# Fitting a nanobody to a BLUF domain-containing protein

The site on this BLUF domain-containing protein mixes charged and oily helical side chains with exposed backbone. A binder must cover the hydrophobic patches while replacing the water that polar groups give up. All structures and binding outcomes here are computed predictions, not measurements.

Target sequence: MDASKPRLCRLIYFSSVSSHLQESDLDDILAESIKRNERDGITGLLAYDEFNFMQVLEGEEDAVNRLYLGITADPRHQDVRLIQYEQIDHCQFDDWAMALAKLPEVPGNYINKLYGGFKPQLFSTRDALIYFNFLRNYLKRAA

Starting nanobody: QVQLQESGGGLVQPGGSLRLSCAASGTQYGFLYMGWYRQAPGKERELVASITKSGRTDYAESVEGRFTISRDNVKNTLYLQMNSLKPEDTAMYYCRDMATRSWGQGTQVTVSS

Predicted starting complex, target first:
Amino acid sequence: MDASKPRLCRLIYFSSVSSHLQESDLDDILAESIKRNERDGITGLLAYDEFNFMQVLEGEEDAVNRLYLGITADPRHQDVRLIQYEQIDHCQFDDWAMALAKLPEVPGNYINKLYGGFKPQLFSTRDALIYFNFLRNYLKRAA
Amino acid sequence: QVQLQESGGGLVQPGGSLRLSCAASGTQYGFLYMGWYRQAPGKERELVASITKSGRTDYAESVEGRFTISRDNVKNTLYLQMNSLKPEDTAMYYCRDMATRSWGQGTQVTVSS
């Protein structure tokens, strides 16, 4: 019996954009993510280029899990791979419902230099966290 | 930093019209999802209308058919055309960038006979 019932989690995943998508479909995927995050109290960051998404999501465990399952079932996402799932005491990426970082428009960071570009399919859990911490700090200051 | 500046509010009679504008700047991704909210005295802020960059819209039931949300992606300006205004539409109206959870300062709309 717990008065504060909600458990928080952080989820990081990578996916590819389906080759059948138009530019307006990509905009719609991103807008739908923002809408769901606002509705469900989820926060996070999305790094992407023309072909790849890498996203961190934080919030109540049931809401985040339901969102992730929807992503894996969505035919617009291909090759979905979970990078991290962790129960957390507090959110680290909670300034935004979904802040967006379109590559290469964001300056390169240490991880980009290590891999020769944005290559989320190669990132370890540690790489992804370093990447998102860089993005959070960059987006706060650039804003 | 995202900057949102509303304008176009005022006092109108019931049945009148107003057009609200919101000038937006400071994002590197082009404001993918934006909305208009309103807050009447003593009430919570409520979503009135929303629009994606591609032009897909949603409206609250209370305003559907009377209000039209639109945007100019070149000027980064969000609009709300409000027709057939009723006293219950009286509120402070806010522009919001949904991704960054950023708010404008608001513009007052008062509908009174």
């Amino acid at each position: 019996m717990d008065a504060s019932k909600p458990r928080l989690c952080r989820l990081i995943y990578f996916s590819s954009v389906s080759s059948h998508l138009q530019e307006s479909d990509l905009d719609d995927i991103l807008a739908e993510s923002i809408k769901r995050n606002e509705r469900d109290g989820i926060t996070g960051l999305l790094a992407y280029d023309e072909f790849n998404f890498m996203q961190v999501l934080e919030g109540e465990e049931d809401a985040v899990n339901r969102l992730y399952l929807g992503i894996t079932a969505d035919p617009r996402h291909q090759d979905v791979r979970l990078i991290q799932y962790e129960q957390i005491d507090h959110c680290q990426f909670d300034d935004w419902a979904m802040a967006l970082a379109k590559l290469p428009e964001v300056p390169g960071n240490y991880i980009n230099k290590l891999y020769g570009g944005f290559k989320p399919q190669l990132f370890s859990t540690r790489d992804a966290l370093i990447y998102f911490n860089f993005l959070r700090n960059y987006l706060k200051r650039a804003a | 930093q995202v900057q949102l500046q509303e304008s176009g509010g005022g006092l109108v009679q019931p049945g009148g019209s107003l057009r609200l504008s919101c000038a937006a700047s400071g994002t590197q991704y082009g404001f993918l999802y934006m909305g208009w909210y309103r807050q009447a005295p003593g009430k919570e802020r409520e979503l009135v209308a929303s629009i994606t960059k591609s032009g897909r819209t949603d409206y609250a039931e209370s305003v559907e058919g009377r209000f039209t949300i639109s945007r100019d992606n070149v000027k980064n300006t969000l609009y709300l055309q409000m027709n057939s205004l009723k006293p219950e539409d009286t509120a402070m109206y806010y522009c919001r960038d949904m991704a960054t959870r950023s708010w404008g300062q608001g513009t007052q709309v008062t509908v009174s006979s």

Numbering is sequential along each chain, not by antibody convention. Replacements are always in the binder, and each mutant is built from and compared with the current lead, initially the starting nanobody.

## R56H and A99F

R56 in CDR2 forms a salt bridge with target D28. A99 in CDR3 rests against target I34 and pairs its backbone with target A97 and M98. The mutant is predicted to underperform the current lead and has no reliable pose. A lost charge or a crowding ring could be responsible.

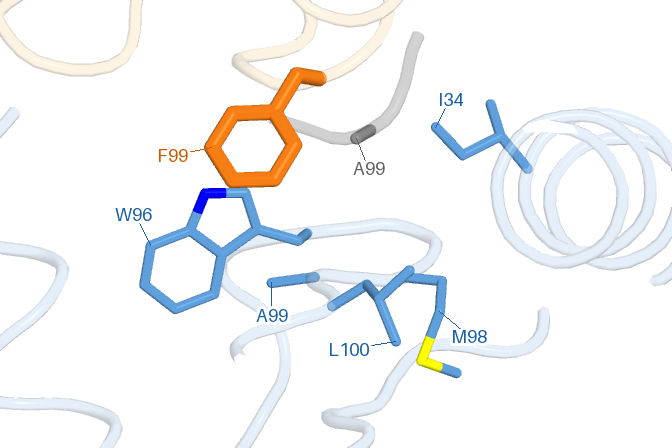
A99F near target I34, W96 and M98, with the old side chain gray, the new one orange and target residues blue. Dashes in these pictures mark polar contacts in a single prediction; the text counts only contacts that most of the models share.

## R96S and R101M

Both CDR3 arginines form salt bridges with target E38, and R101 also contacts target D94, W96 and A97. The predicted outcome is a loss of binding. No trustworthy pose emerges, perhaps because E38 loses its positive partners.

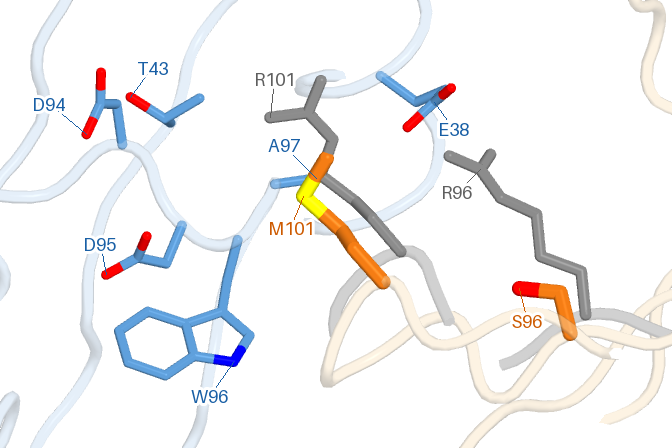
R96S and R101M near target E38, D94 and W96.

## Q28L, M98V and R101A

Q28 in CDR1 grazes target E105, Y138 and A142, and M98 in CDR3 brushes target I34, E38 and A97. R101 pairs with target E38. In the model, these replacements appear to compromise binding. The pose is uncertain, and blame cannot be divided.

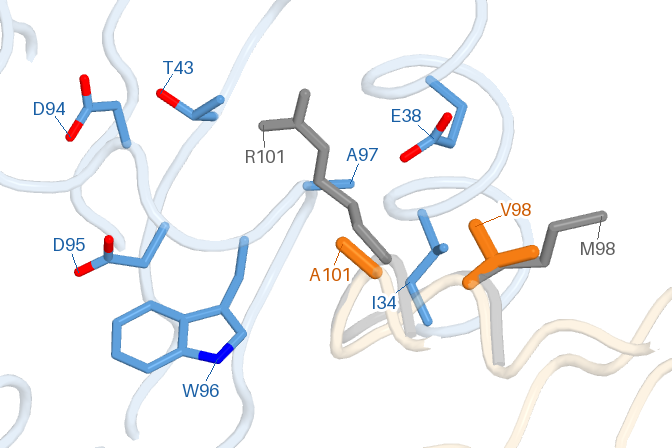
R101A and M98V overlaid on the earlier design's pose, near target I34, E38 and W96.

## Y29L and R56V

Y29 in CDR1 lies against target L100, while R56 pairs with target D28. This mutant is expected to underperform the current lead. It lacks a dependable pose, though valine clearly cannot supply a salt bridge.

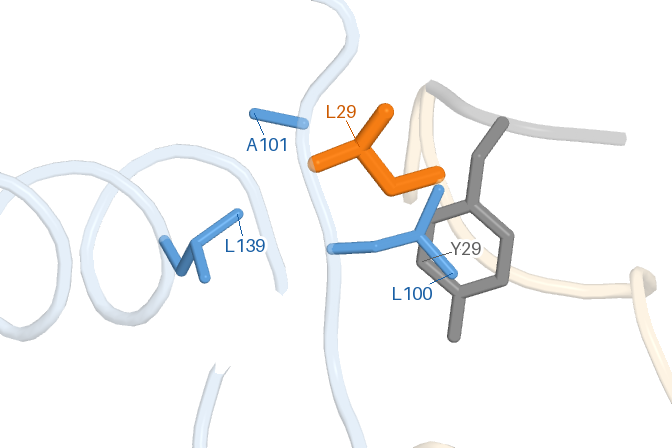
Y29L near target L100, A101 and L139.

## L32M and M98I

L32 in CDR1 nestles among target D27, L30, I34 and L100, while binder M98 touches the target only lightly. The computed result is a loss of binding. Both replacements stay hydrophobic, so shape may matter, but no reliable pose shows how.

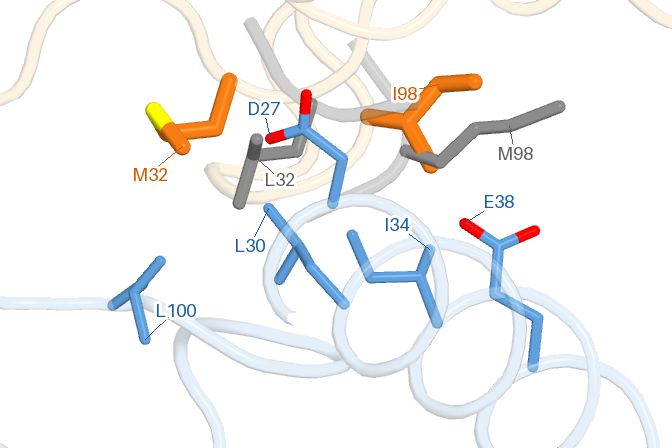
L32M and M98I near target L30, I34, E38 and L100.

## R101N

R101 pairs with target E38, hydrogen-bonds to the target D94 backbone and lies against target W96 and A97. In the prediction, this replacement appears to be about neutral. N101 only grazes target D95, but the pose shifts: Y29 trades target L100 for Y138, and S54 gains hydrogen bonds to target D27. These may offset the losses. The current lead stays.

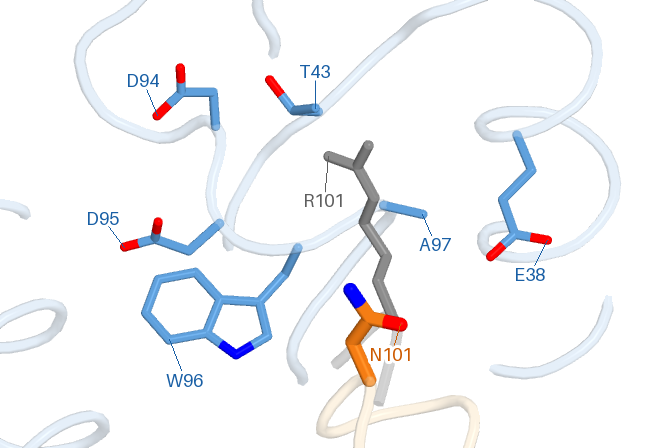
R101N near target E38, D94, D95 and W96.

## L32I and R56K

L32 contacts target D27, L30, I34 and L100, and R56 pairs with target D28. The mutant is predicted to outperform the current lead and takes its place. I32 exchanges target D27 for A31, K56 keeps the salt bridge, and K53 now touches target D27. Isoleucine's branching may suit the helix better, though neither replacement is tested alone.

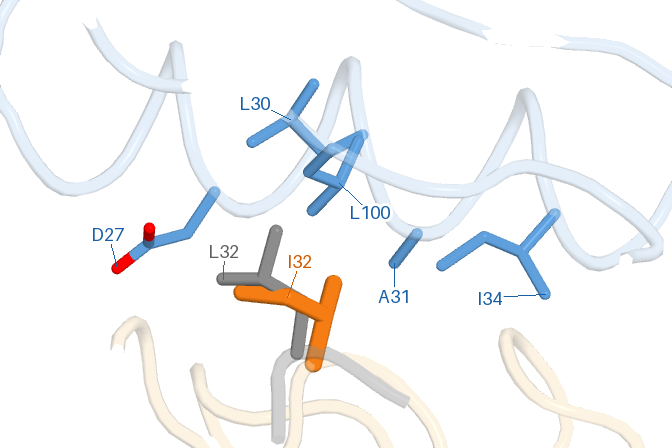
L32I near target L30, A31, I34 and L100.

## A99Q

Binder A99 touches target I34 and pairs with the backbone of target A97 and M98. The predicted outcome is a loss of binding, without a settled pose. Glutamine may be hard to accommodate among these particular neighbors.

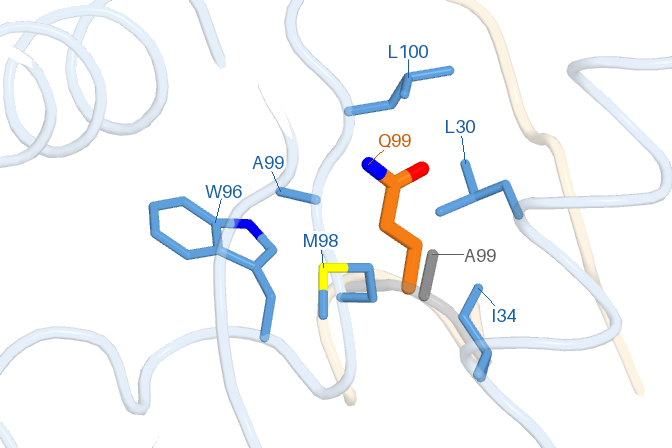
A99Q near target I34, W96 and M98.

## Q28I and A99Q

Q28 skims target E105, V106 and Y138, while binder A99 retains its backbone pairing. In the model, these replacements appear to compromise binding. The pose is again unreliable, and because A99Q alone also fares worse, little is learned about isoleucine.

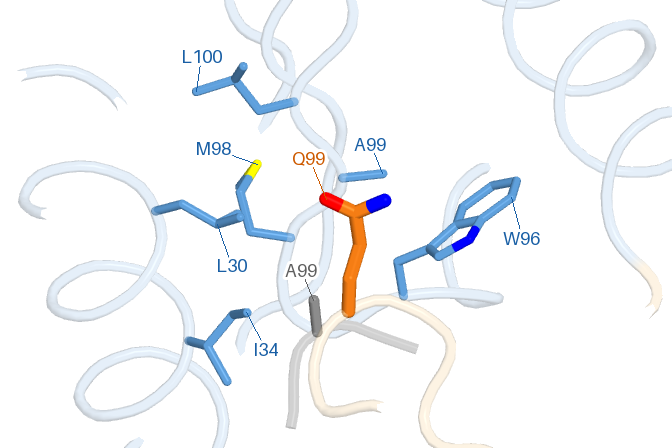
A99Q near target L30, I34 and W96.

## Y29D, M98S and A99Q

Y29 leans on target L100 and K102, binder M98 brushes target E38, and binder A99 touches target I34. This mutant is predicted to outperform the current lead, and all three replacements carry forward.

S98 hydrogen-bonds to target E38, while Q99 contacts target I34 and W96 and keeps backbone hydrogen bonds. D29 makes only glancing contact. K53 gains a salt bridge with target D27, and R101 loses its bridge to target E38. Smaller residues at binder 29 and 98 may let glutamine settle: a replacement's value depends on its surroundings.

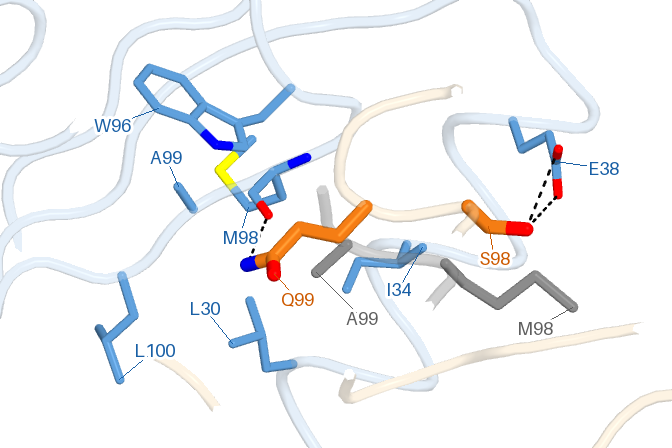
A99Q and M98S near target I34, E38, W96 and M98.

## S98R

S98 hydrogen-bonds to target E38. The computed outcome is a large loss of binding. R98 forms a salt bridge with E38, but Q99 loses target W96. Arginine's bulk may disturb the loop, so an attractive charge pair need not pay off.

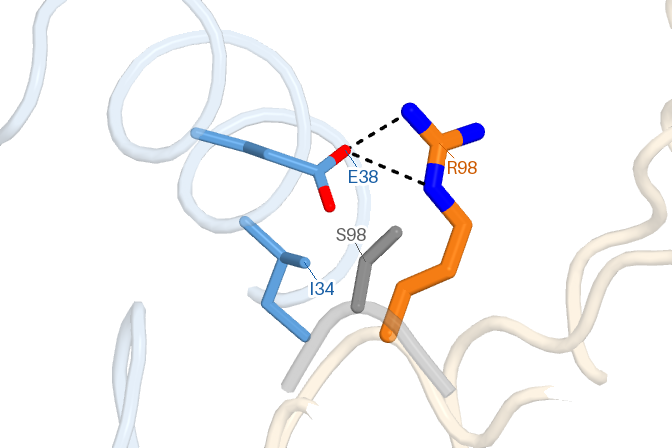
S98R near target I34 and E38.

## D29N

D29 only skirts target L30 and L100. In the prediction, this replacement appears to boost binding, and the mutant becomes the current lead. N29 fits against both leucines and hydrogen-bonds to the L100 backbone. Q28 gains target W96 and A143, although D58 loses its salt bridge with target K35. A neutral amide is probably easier to bury here than a carboxylate, and it can donate hydrogen bonds.

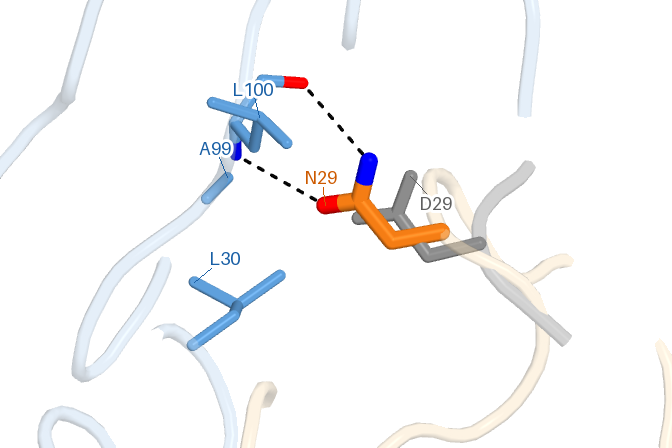
D29N near target L30, A99 and L100.

## I32E and S98H

I32 contacts target D27, L30, A31 and I34, and S98 hydrogen-bonds to target E38. The mutant is predicted to fall far short of the current lead. H98 keeps a hydrogen bond to E38, but E32 puts negative charge near target D27 and against hydrophobic side chains. Repulsion and the cost of shedding water are plausible causes, and histidine's bulk may contribute.

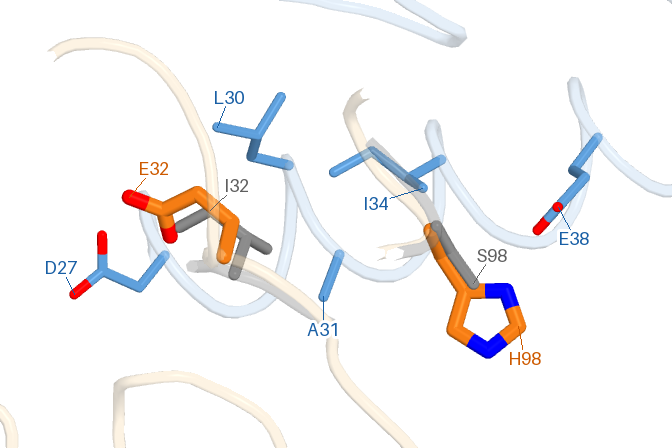
I32E and S98H near target D27, L30, I34 and E38.

## G26F and Y33L

In CDR1, G26 just reaches target A143, and Y33 lies along target I34 and K35. The predicted outcome is a gain in binding, giving a new current lead. F26 covers target A142 and A143, and L33 preserves the tyrosine's contacts. Q28 leaves target W96 and hydrogen-bonds to the target R141 backbone. Added hydrophobic burial may help, but the credit cannot be split.

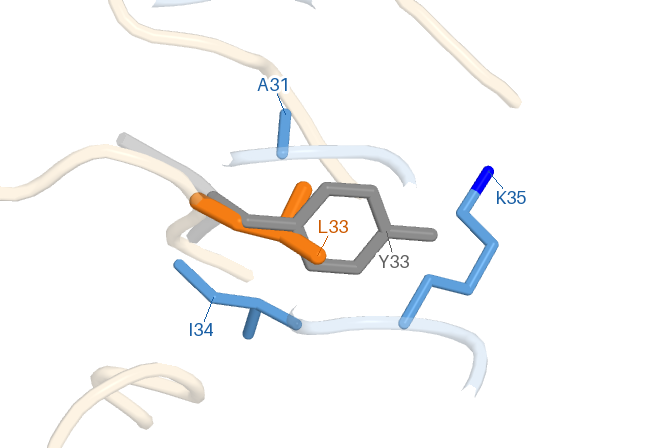
Y33L near target A31, I34 and K35.

## S54D and T100V

S54 in CDR2 hydrogen-bonds to target D28, and T100 in CDR3 grazes target D95 and W96. In the model, these replacements appear to compromise binding severely. No credible pose results. Aspartate would probably repel D28, though valine's part is unknown.

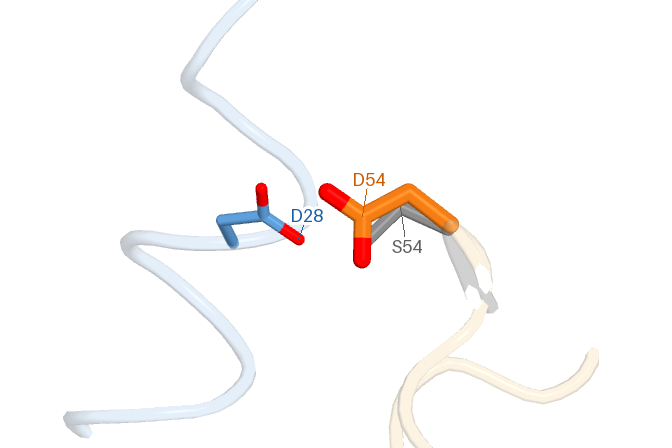
S54D overlaid on the earlier design's pose, near target D28.

## N29S and K56R

N29 touches target L30 and L100 and bonds to the latter's backbone, while K56 pairs with target D28. The mutant is predicted to underperform the current lead, which stays. R56 keeps the salt bridge, but S29 holds no lasting contact, and Q28 loses target L139 and R141. Serine's short reach is the likelier cause, though it is not isolated.

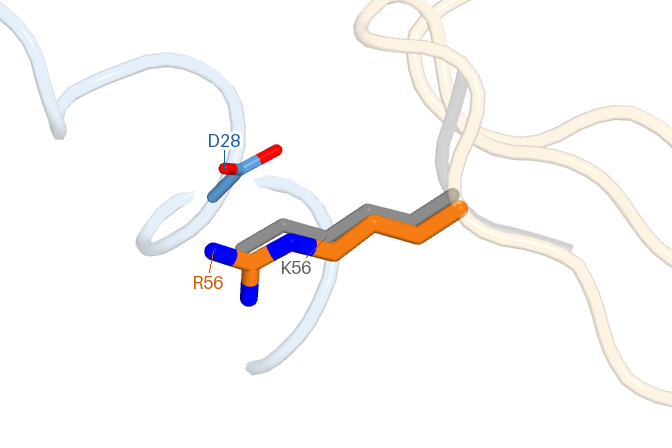
K56R beside target D28.

## The resulting design

The best design carries G26F, Y29N, L32I, Y33L, R56K, M98S and A99Q. It is predicted to bind far better than the starting nanobody, with a confidently modeled interface.

Final nanobody: QVQLQESGGGLVQPGGSLRLSCAASFTQNGFILMGWYRQAPGKERELVASITKSGKTDYAESVEGRFTISRDNVKNTLYLQMNSLKPEDTAMYYCRDSQTRSWGQGTQVTVSS

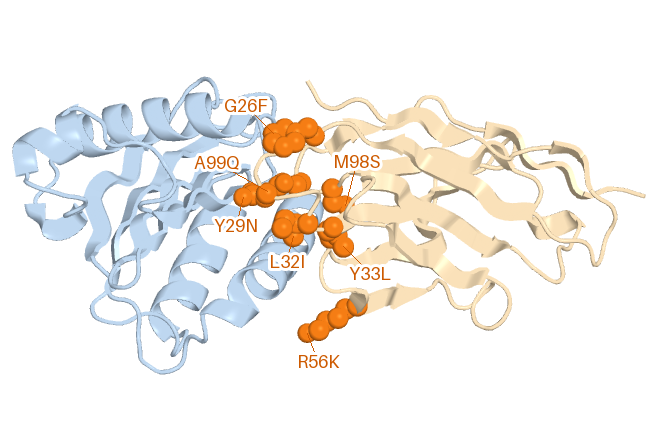
The final complex, with the target pale blue, the binder pale orange and side chains that differ from the start as orange spheres.

## What this target wants

The predictions favor hydrophobic side chains at binder 32 and 33, covering target L30, A31 and I34, and a ring at 26 over target A142 and A143. At binder 29, they favor a neutral amide that reaches the target L100 backbone.

Around this core, the favored design meets acids with positive charges and hydroxyls: K53 with target D27, S54 and K56 with target D28, and R96 and S98 with target E38. Q99 holds the backbone of target A97 and M98, but is favored only alongside the replacements at binder 29 and 98. R101 appears less critical.

The predictions argue against acids near target D27 and D28, bulky replacements for S98, and stripping away the charges facing target D28 and E38. Most of these lessons come from combined replacements, so individual assignments remain inferences.